User: The target is a DUF6922 domain-containing protein from Bacteroidota: MEKNKIWFIHRILEYGLLRDWVFILKKYGIDEIAQIAINLKDLDKKTISLISVLSGVPKENFLCYNTEASNQKHWNLKKVNE
The starting antibody Fv, numbered sequentially along each chain, is: VH: EVQLVQSGAEVKKPGASVKVSCKASGYTITDRTMYWVRQAPGQGLEWIGEILPSYDIINFNEKFKSRATLTVDTSTSTAYLELSSLRSEDTAVYYCARDPREPYWGQGTLVTVSS VL: DIQMTQSPSSLSASVGDRVTITCKASQNVMSLLAWFQQKPGKAPKGLIRSASILQSGVPSRFSGSGSGTDFTLTISSLQPEDFATYYCQQVFSPSSTFGQGTKVEIK

Modelled complex:
């Protein structure tokens, strides 16, 4: 159930058109979408920027924001207690 | 740039298993969904399943769920499809493919199942 | 599972013709639909994502439209290299499905 929601939100964030985004915004709200999105590993920078603006969550909180991870290997927040 | 290179052709008897490999280069294999498709001779494309390693999510076409296993070895950047209890109707070209948003396909692996 | 039905199953056309291929989903898939081209002995090649967005390097004579259940791939002026089989794929559900394919042949 939770995995299906994560899968679908991820699919819409990276594959959907603007009208599809409106659907998930109405269904889940920006706060829940942002909470899921900060842990996604394959969001592009435009998607991160848009969610950051809409939610108020700083871009630095997103896993995919670090350019070193995109250049060398996918990074995880294993080292950080937060 | 991005490449998906698959293992060579296989000939198997009914009841056996096959394990097809798909080596990814040009990106980190855990960054994107990998899915598997097959195509029987003269037939269309049939989606088998997908693996999302960063979320521990594996989704299957119900037809294959009991016989198929998808794995990823991050140390070798290689995805695997294993199909067990092979039948003659499993004869097909098997493809690995990356996320259709930016689709890259392997060259295909012919698996022939014959007695 | 969501069934994807393509029409026609095959067609014959001449260079320069406008070709239209349709794909109908058995339930609403929003805009989460892709189109692929496949030539004999080759892996499929992506043409369209998100129903209407051209993949990089795809000629502008290809266009896609539709949302929900009814989708169209159009080739505005068929070229010799466009004779191939075309597939739609819904990526809306965790169990993805392809249409049965549409073969475009030279007349």
């Amino acid at each position: 159930m939770e995995k299906n929601k994560i899968w679908f939100i991820h699919r819409i964030l990276e594959y959907g058109l603007l009208r599809d985004w409106v659907f998930i915004l109405k269904k889940y709200g920006i706060d829940e979408i942002a909470q899921i999105a900060i842990n996604l590993k394959d969001l592009d920078k435009k998607t991160i920027s848009l969610i950051s603006v809409l939610s108020g969550v700083p871009k630095e909180n997103f896993l995919c924001y670090n350019t070193e991870a995109s250049n060398q290997k996918h990074w995880n927040l294993k080292k950080v207690n937060e | 740039e991005v490449q998906l290179v698959q293992s060579g052709a296989e000939v198997k008897k009914p009841g056996a298993s096959v394990k097809v490999s798909c080596k990814a280069s040009g990106y980190t294999i855990t960054d994107r969904t990998m899915y598997w498709v097959r195509q029987a001779p003269g037939q269309g494309l049939e989606w088998i399943g997908e693996i999302l390693p960063s979320y521990d999510i594996i989704n299957f076409n119900e037809k294959f769920k009991s016989r198929a296993t998808l794995t990823v070895d991050t140390s070798t950047s290689t995805a695997y499809l294993e199909l067990s209890s092979l039948r003659s109707e499993d004869t097909a070209v098997y493809y690995c493919a990356r996320d259709p948003r930016e689709p890259y396909w392997g060259q295909g692996t012919l698996v022939t199942v014959s007695s | 599972d969501i069934q994807m039905t393509q029409s026609p199953s095959s067609l014959s056309a001449s260079v320069g013709d406008r070709v239209t291929i349709t794909c109908k989903a058995s339930q609403n898939v929003m805009s989460l639909l892709a189109w692929f081209q496949q030539k004999p002995g080759k892996a499929p090649k992506g043409l369209i994502r998100s129903a209407s967005i051209l993949q990089s390097g795809v000629p502008s004579r290809f266009s896609g439209s539709g949302s929900g259940t009814d989708f169209t791939l159009t080739i505005s002026s068929l070229q010799p290299e466009d004779f191939a089989t075309y597939y739609c794929q819904q990526v809306f559900s965790p169990s993805s499905t392809f249409g049965q394919g549409t073969k475009v042949e030279i007349k």

Expert: All structures and binding effects discussed here are predicted rather than measured.

User: What does the heavy-chain mutation H:Y55F do in the first round?

Expert: It leaves predicted binding about the same. The tyrosine rests against H10 and L40 (residues without a prefix are the target's), while phenylalanine rests against I6 and L40. An aromatic ring seems sufficient in this setting, and the starting design remains the baseline.

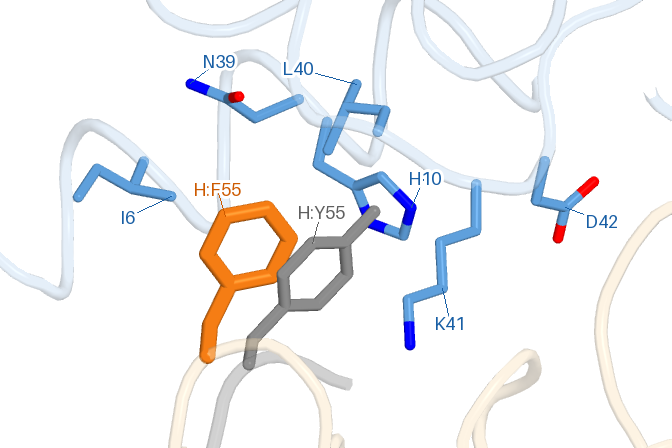
H:Y55F is shown near H10, I6 and L40, with the old side chain gray, the new one orange and target residues blue. Throughout, dashed lines are the polar contacts of just the one model drawn; only those that persist from model to model count as bonds in the text.

User: What about H:D31S?

Expert: The score is essentially unmoved, so the baseline stays. Aspartate's hydrogen bond to H74 disappears, and serine only grazes D42. Elsewhere, H:D99 no longer lies near the like-charged D42, so a small loss and a small relief may cancel.

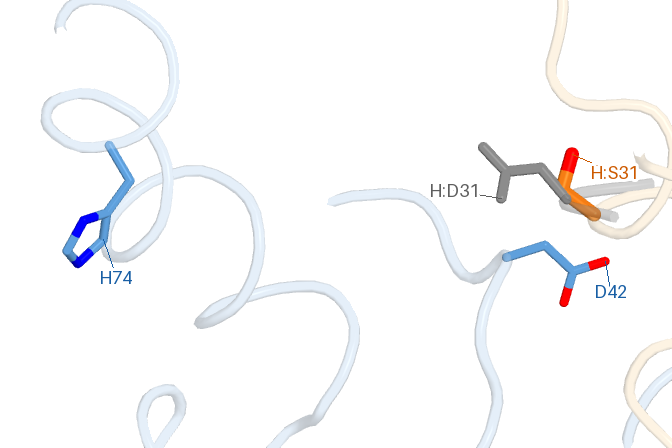
H:D31S is shown with D42 and H74.

User: And L:S31Y, in the light chain?

Expert: It underperforms in silico and is dropped. Serine touches L17 and hydrogen-bonds to D20, whereas tyrosine lies against R19 and D20 without that bond. Neighboring L:M30 also loses I12, suggesting that the bulky ring disturbs how CDR-L1 sits.

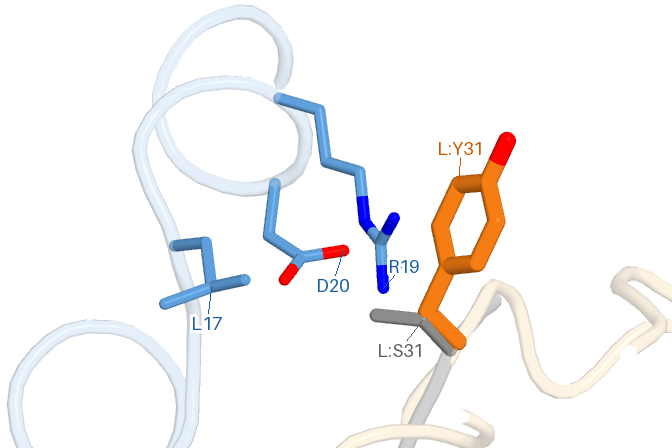
L:S31Y appears beside L17, R19 and D20.

User: How does L:M30G fare?

Expert: It is predicted to improve binding and becomes the baseline. Methionine contacts I12, D20 and F23, while glycine hardly reaches D20. In exchange, L:S31 gains a hydrogen bond to R19 and a backbone hydrogen bond to D20, and L:L32 meets R11. Removing the side chain probably lets the rest of the loop settle against the target.

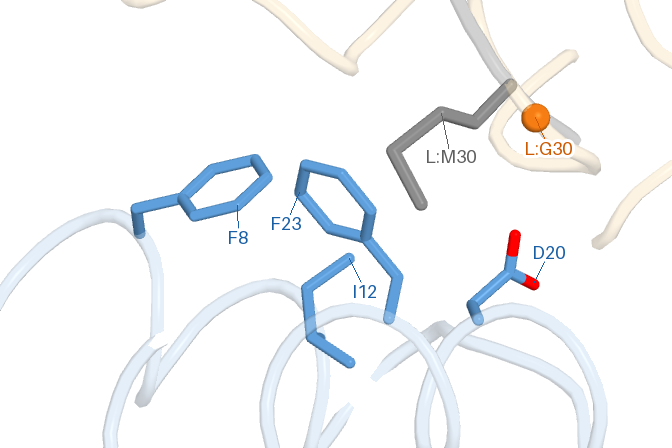
L:M30G is drawn with I12, D20 and F23.

User: What happens with H:E102R?

Expert: It performs much like the baseline in silico and is not kept. Neither side chain at this CDR-H3 position engages the target steadily, which may be why reversing the charge matters little. H:L52 loses contact with H10 at no evident cost.

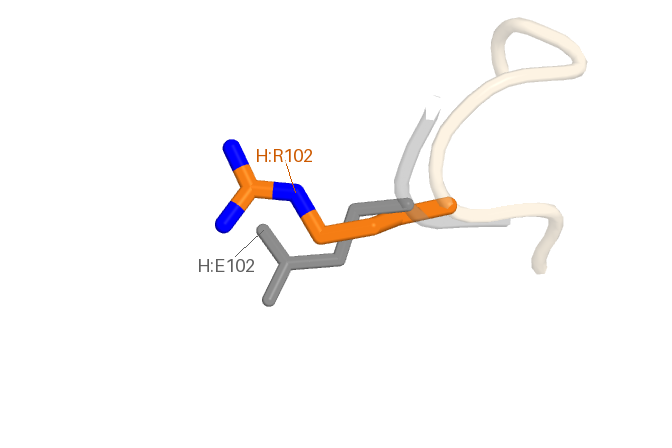
H:E102R is shown with no target residue close enough to draw.

User: What does H:P100L do?

Expert: Predicted binding hardly changes, and proline stays. Both residues lie against Y15, so either nonpolar side chain appears able to cover the ring. L:S31 loses its hydrogen bond to R19, which therefore looks dispensable.

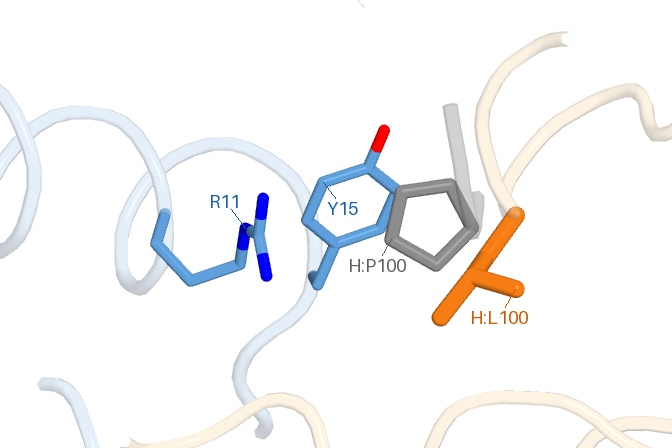
H:P100L appears with R11 and Y15.

User: How about L:F92L?

Expert: The two designs are about level by the score, so the baseline holds. In CDR-L3, phenylalanine contacts F8, and leucine reaches both F8 and F23, while L:S31 loses a hydrogen bond to D20. This hydrophobic patch seems to accept an aromatic or an aliphatic partner.

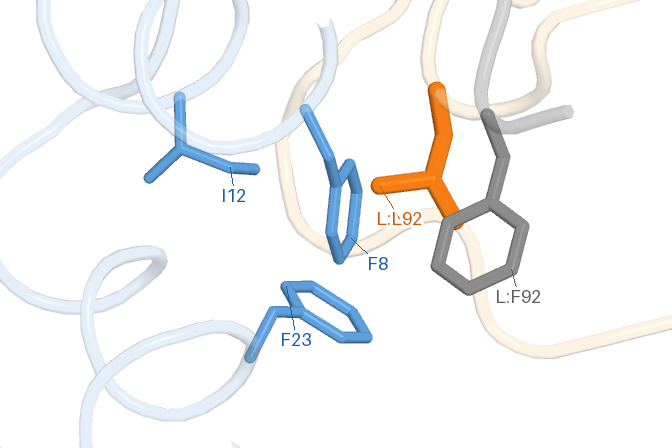
L:F92L is shown near F8, I12 and F23.

User: What comes of H:D99S?

Expert: It outperforms the baseline in silico and is carried forward with L:M30G. Aspartate has no stable target contact in the baseline, whereas serine hydrogen-bonds to E14. H:I57 also gains I6, although H:L52 loses H10 and L:S31 loses a hydrogen bond to D20. The benefit could come from the new bond or from removing a negative charge near an acidic surface.

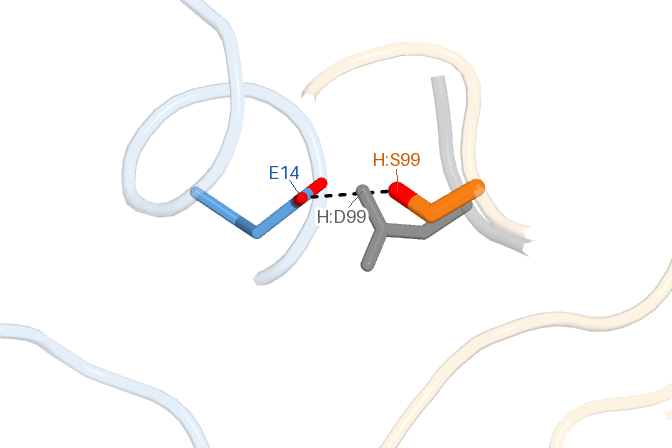
H:D99S is drawn beside E14.

User: And L:L32W?

Expert: It is far inferior by the score and is discarded. Leucine nestles among R11, I12, Y15, G16 and D20. With tryptophan, the complex cannot be modelled reliably, so its contacts are unknown, but the indole is plausibly too large for that space.

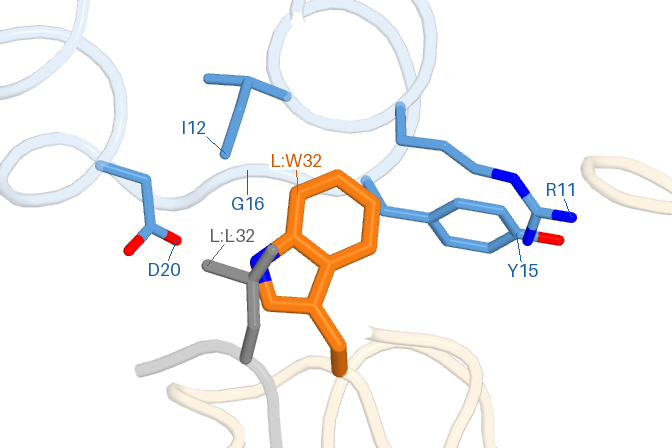
L:L32W appears with R11, I12, Y15, G16 and D20.

User: What does H:S99F change?

Expert: It makes little difference to predicted binding, and serine is retained. Phenylalanine trades the E14 hydrogen bond for packing against Y15, while H:P100 gains E14 and H:R101 loses Y15. Since such different neutral residues do similarly well, the earlier gain may owe more to removing aspartate than to a particular bond.

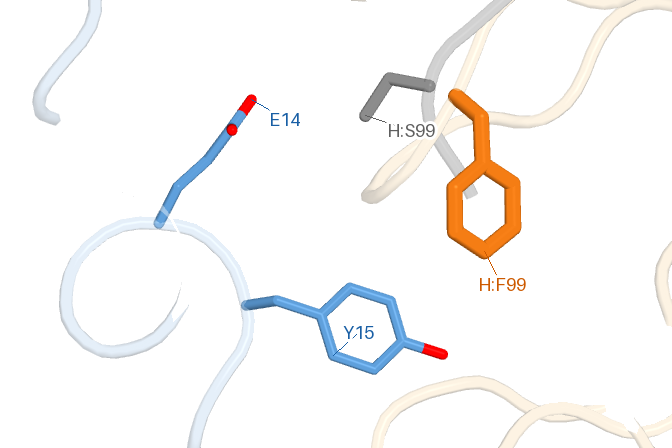
H:S99F is shown with E14 and Y15.

User: How does the round with L:G30I go?

Expert: The mutation is predicted to impair binding severely, so glycine stays. Glycine only brushes D20 and F23, while isoleucine presses against D20. Hydrogen bonds form from H:S99 to Y15 and from L:S31 to D20, but L:N28 loses F23, L:L32 loses R11 and H:I57 loses I6. A branched side chain probably prevents the close fit that glycine allows.

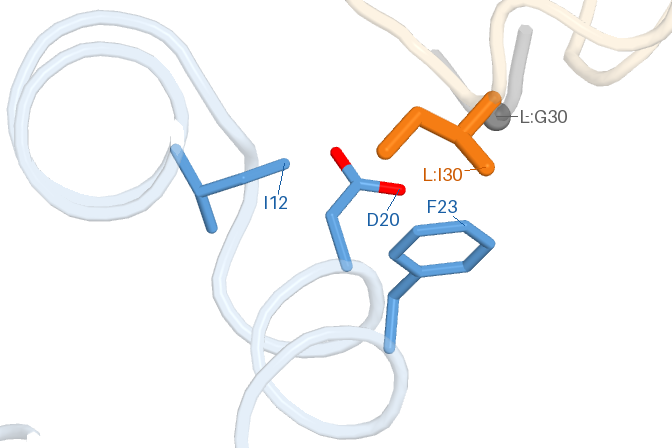
L:G30I is drawn near I12, D20 and F23.

User: What about H:E50R?

Expert: It underperforms by a wide margin in silico and is rejected. This CDR-H2 glutamate hydrogen-bonds to W7 and forms a salt bridge with R11. The variant has no dependable predicted placement, but arginine would presumably replace that attraction with repulsion from R11.

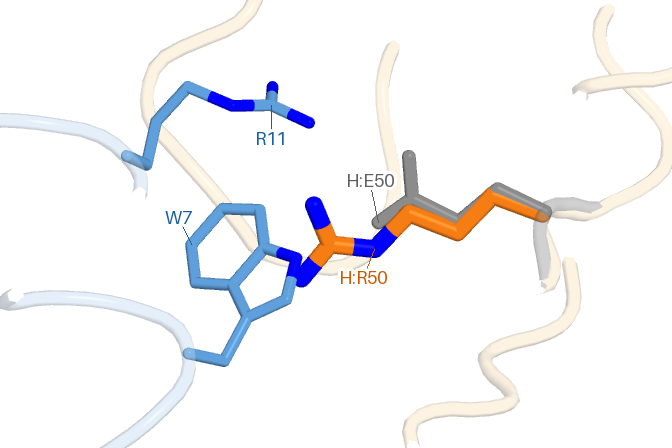
H:E50R is laid onto the earlier design's pose, beside W7 and R11.

User: And H:R101H?

Expert: By the score it is far inferior, and arginine remains. Arginine lies along E14 and Y15 and hydrogen-bonds to the E14 backbone. Histidine keeps only Y15, while H:S99 loses its bond to E14 and H:I57 loses K3 and I6. The shorter, mostly neutral side chain likely lacks the reach and charge suited to this acidic spot.

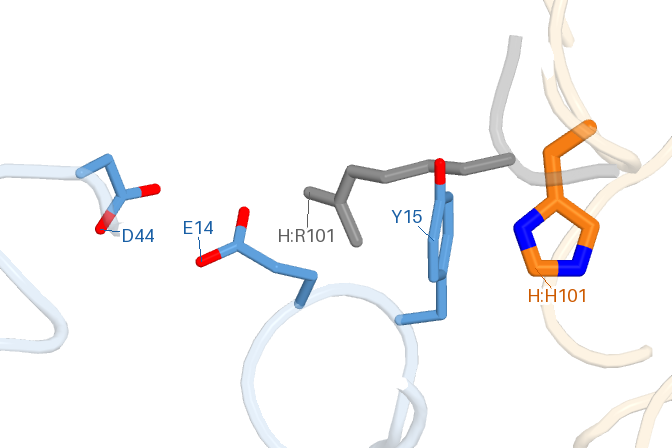
H:R101H appears with E14, Y15 and D44.

User: What happens with L:G30M?

Expert: Restoring methionine is predicted to impair binding greatly, so the baseline is unchanged. Where glycine skims the surface, methionine again contacts I12, D20 and F23. H:D31 gains K41 and L:S31 regains a bond to D20, but L:N28 loses F23, L:L32 loses R11 and H:Y55 loses a hydrogen bond to D42. More packing at one residue can apparently cost the wider fit.

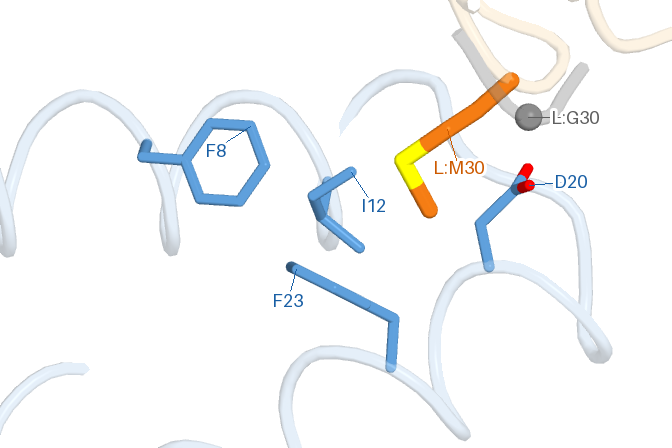
L:G30M is shown beside I12, D20 and F23.

User: What does L:L33V do?

Expert: It roughly ties in silico and is not adopted. Both residues hydrogen-bond to Y15 through their backbone, which plausibly makes the side chain less important. H:S99 loses its bond to E14, another hint that this bond is not essential.

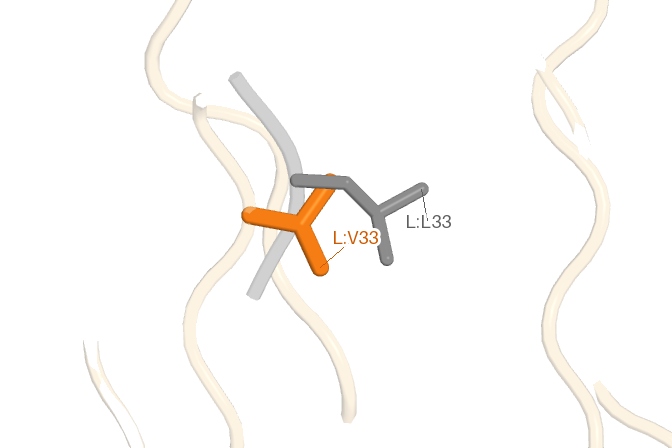
L:L33V is shown without target residues, as none is near enough.

User: How does H:Y55F fare on the current baseline?

Expert: This time it is inferior by the score, and tyrosine is kept. Besides touching H10 and L40, tyrosine now hydrogen-bonds to D42 and the K41 backbone. Phenylalanine contacts I6 and L40 without those bonds, while H:L52 gains H10 and H:R101 loses Y15. The hydroxyl seems to matter once it has partners, so a neutral result need not transfer between backgrounds.

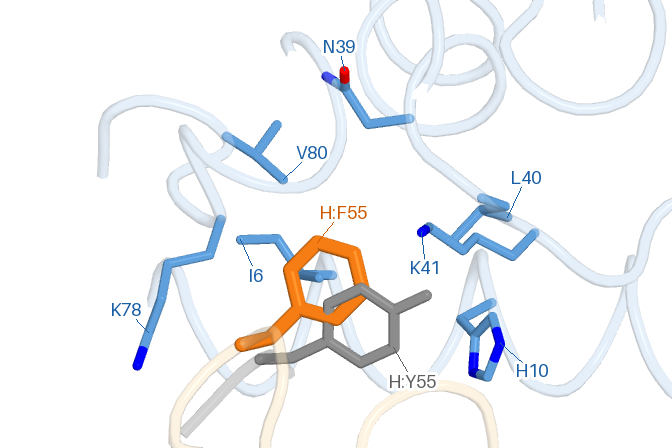
H:Y55F is drawn with I6, H10, L40 and K41.

User: What about L:S31I?

Expert: It underperforms heavily in silico and is set aside. Serine touches L17 and makes a backbone hydrogen bond to D20. No trustworthy pose emerges for isoleucine, so contacts cannot explain the result. Together with the tyrosine round, it suggests a preference for a small polar residue.

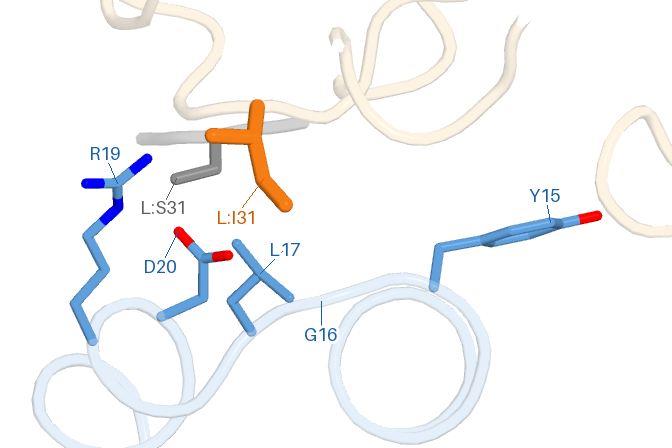
L:S31I appears near L17, R19 and D20.

User: And L:L32M?

Expert: Predicted binding is about equal, so leucine stays. Methionine keeps the contacts with R11, I12, Y15, G16 and D20, though H:R101 loses Y15. A flexible hydrophobic chain of similar size apparently fits where tryptophan does not.

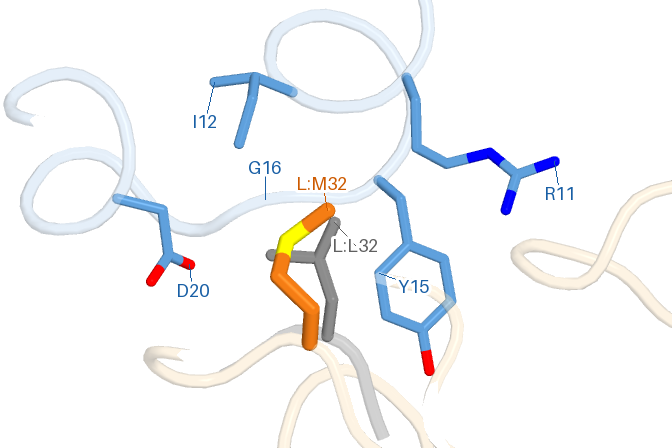
L:L32M is shown among R11, I12, Y15, G16 and D20.

User: Which design is best overall?

Expert: The design carrying H:D99S/L:M30G is best, far superior to the start by the score and with a confidently predicted interface: VH: EVQLVQSGAEVKKPGASVKVSCKASGYTITDRTMYWVRQAPGQGLEWIGEILPSYDIINFNEKFKSRATLTVDTSTSTAYLELSSLRSEDTAVYYCARSPREPYWGQGTLVTVSS VL: DIQMTQSPSSLSASVGDRVTITCKASQNVGSLLAWFQQKPGKAPKGLIRSASILQSGVPSRFSGSGSGTDFTLTISSLQPEDFATYYCQQVFSPSSTFGQGTKVEIK

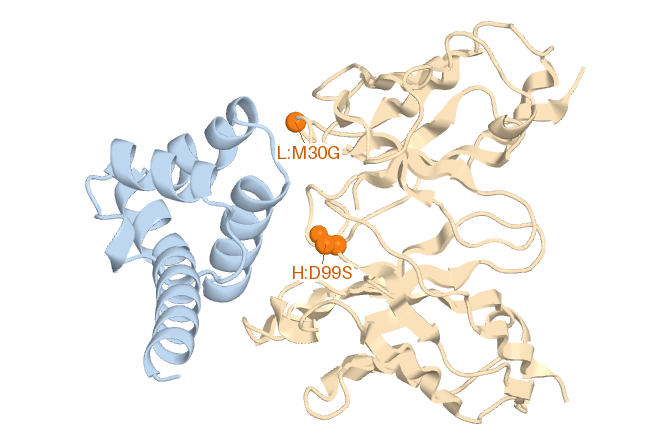
The whole final complex shows the target in pale blue and the binder in pale orange, with orange spheres for the side chains changed in H:D99S/L:M30G.

User: What does this target want from a binder?

Expert: In the heavy chain, the predictions favor acidic H:E50 against W7 and R11, long, basic H:R101 along E14 and Y15, and H:Y55 with its hydroxyl available to K41 and D42. At H:99, a neutral residue is preferred to aspartate.

In the light chain, they favor a compact CDR-L1, with glycine at L:30, small polar L:S31 by L17 and D20, and leucine or methionine at L:32. Nonpolar contacts from H:100 to Y15 and from L:92 to F8 and F23 tolerate some variation. The changes to avoid, by these predictions, are added bulk at L:30 through L:32, a positive charge at H:50, histidine at H:101 and loss of the H:Y55 hydroxyl.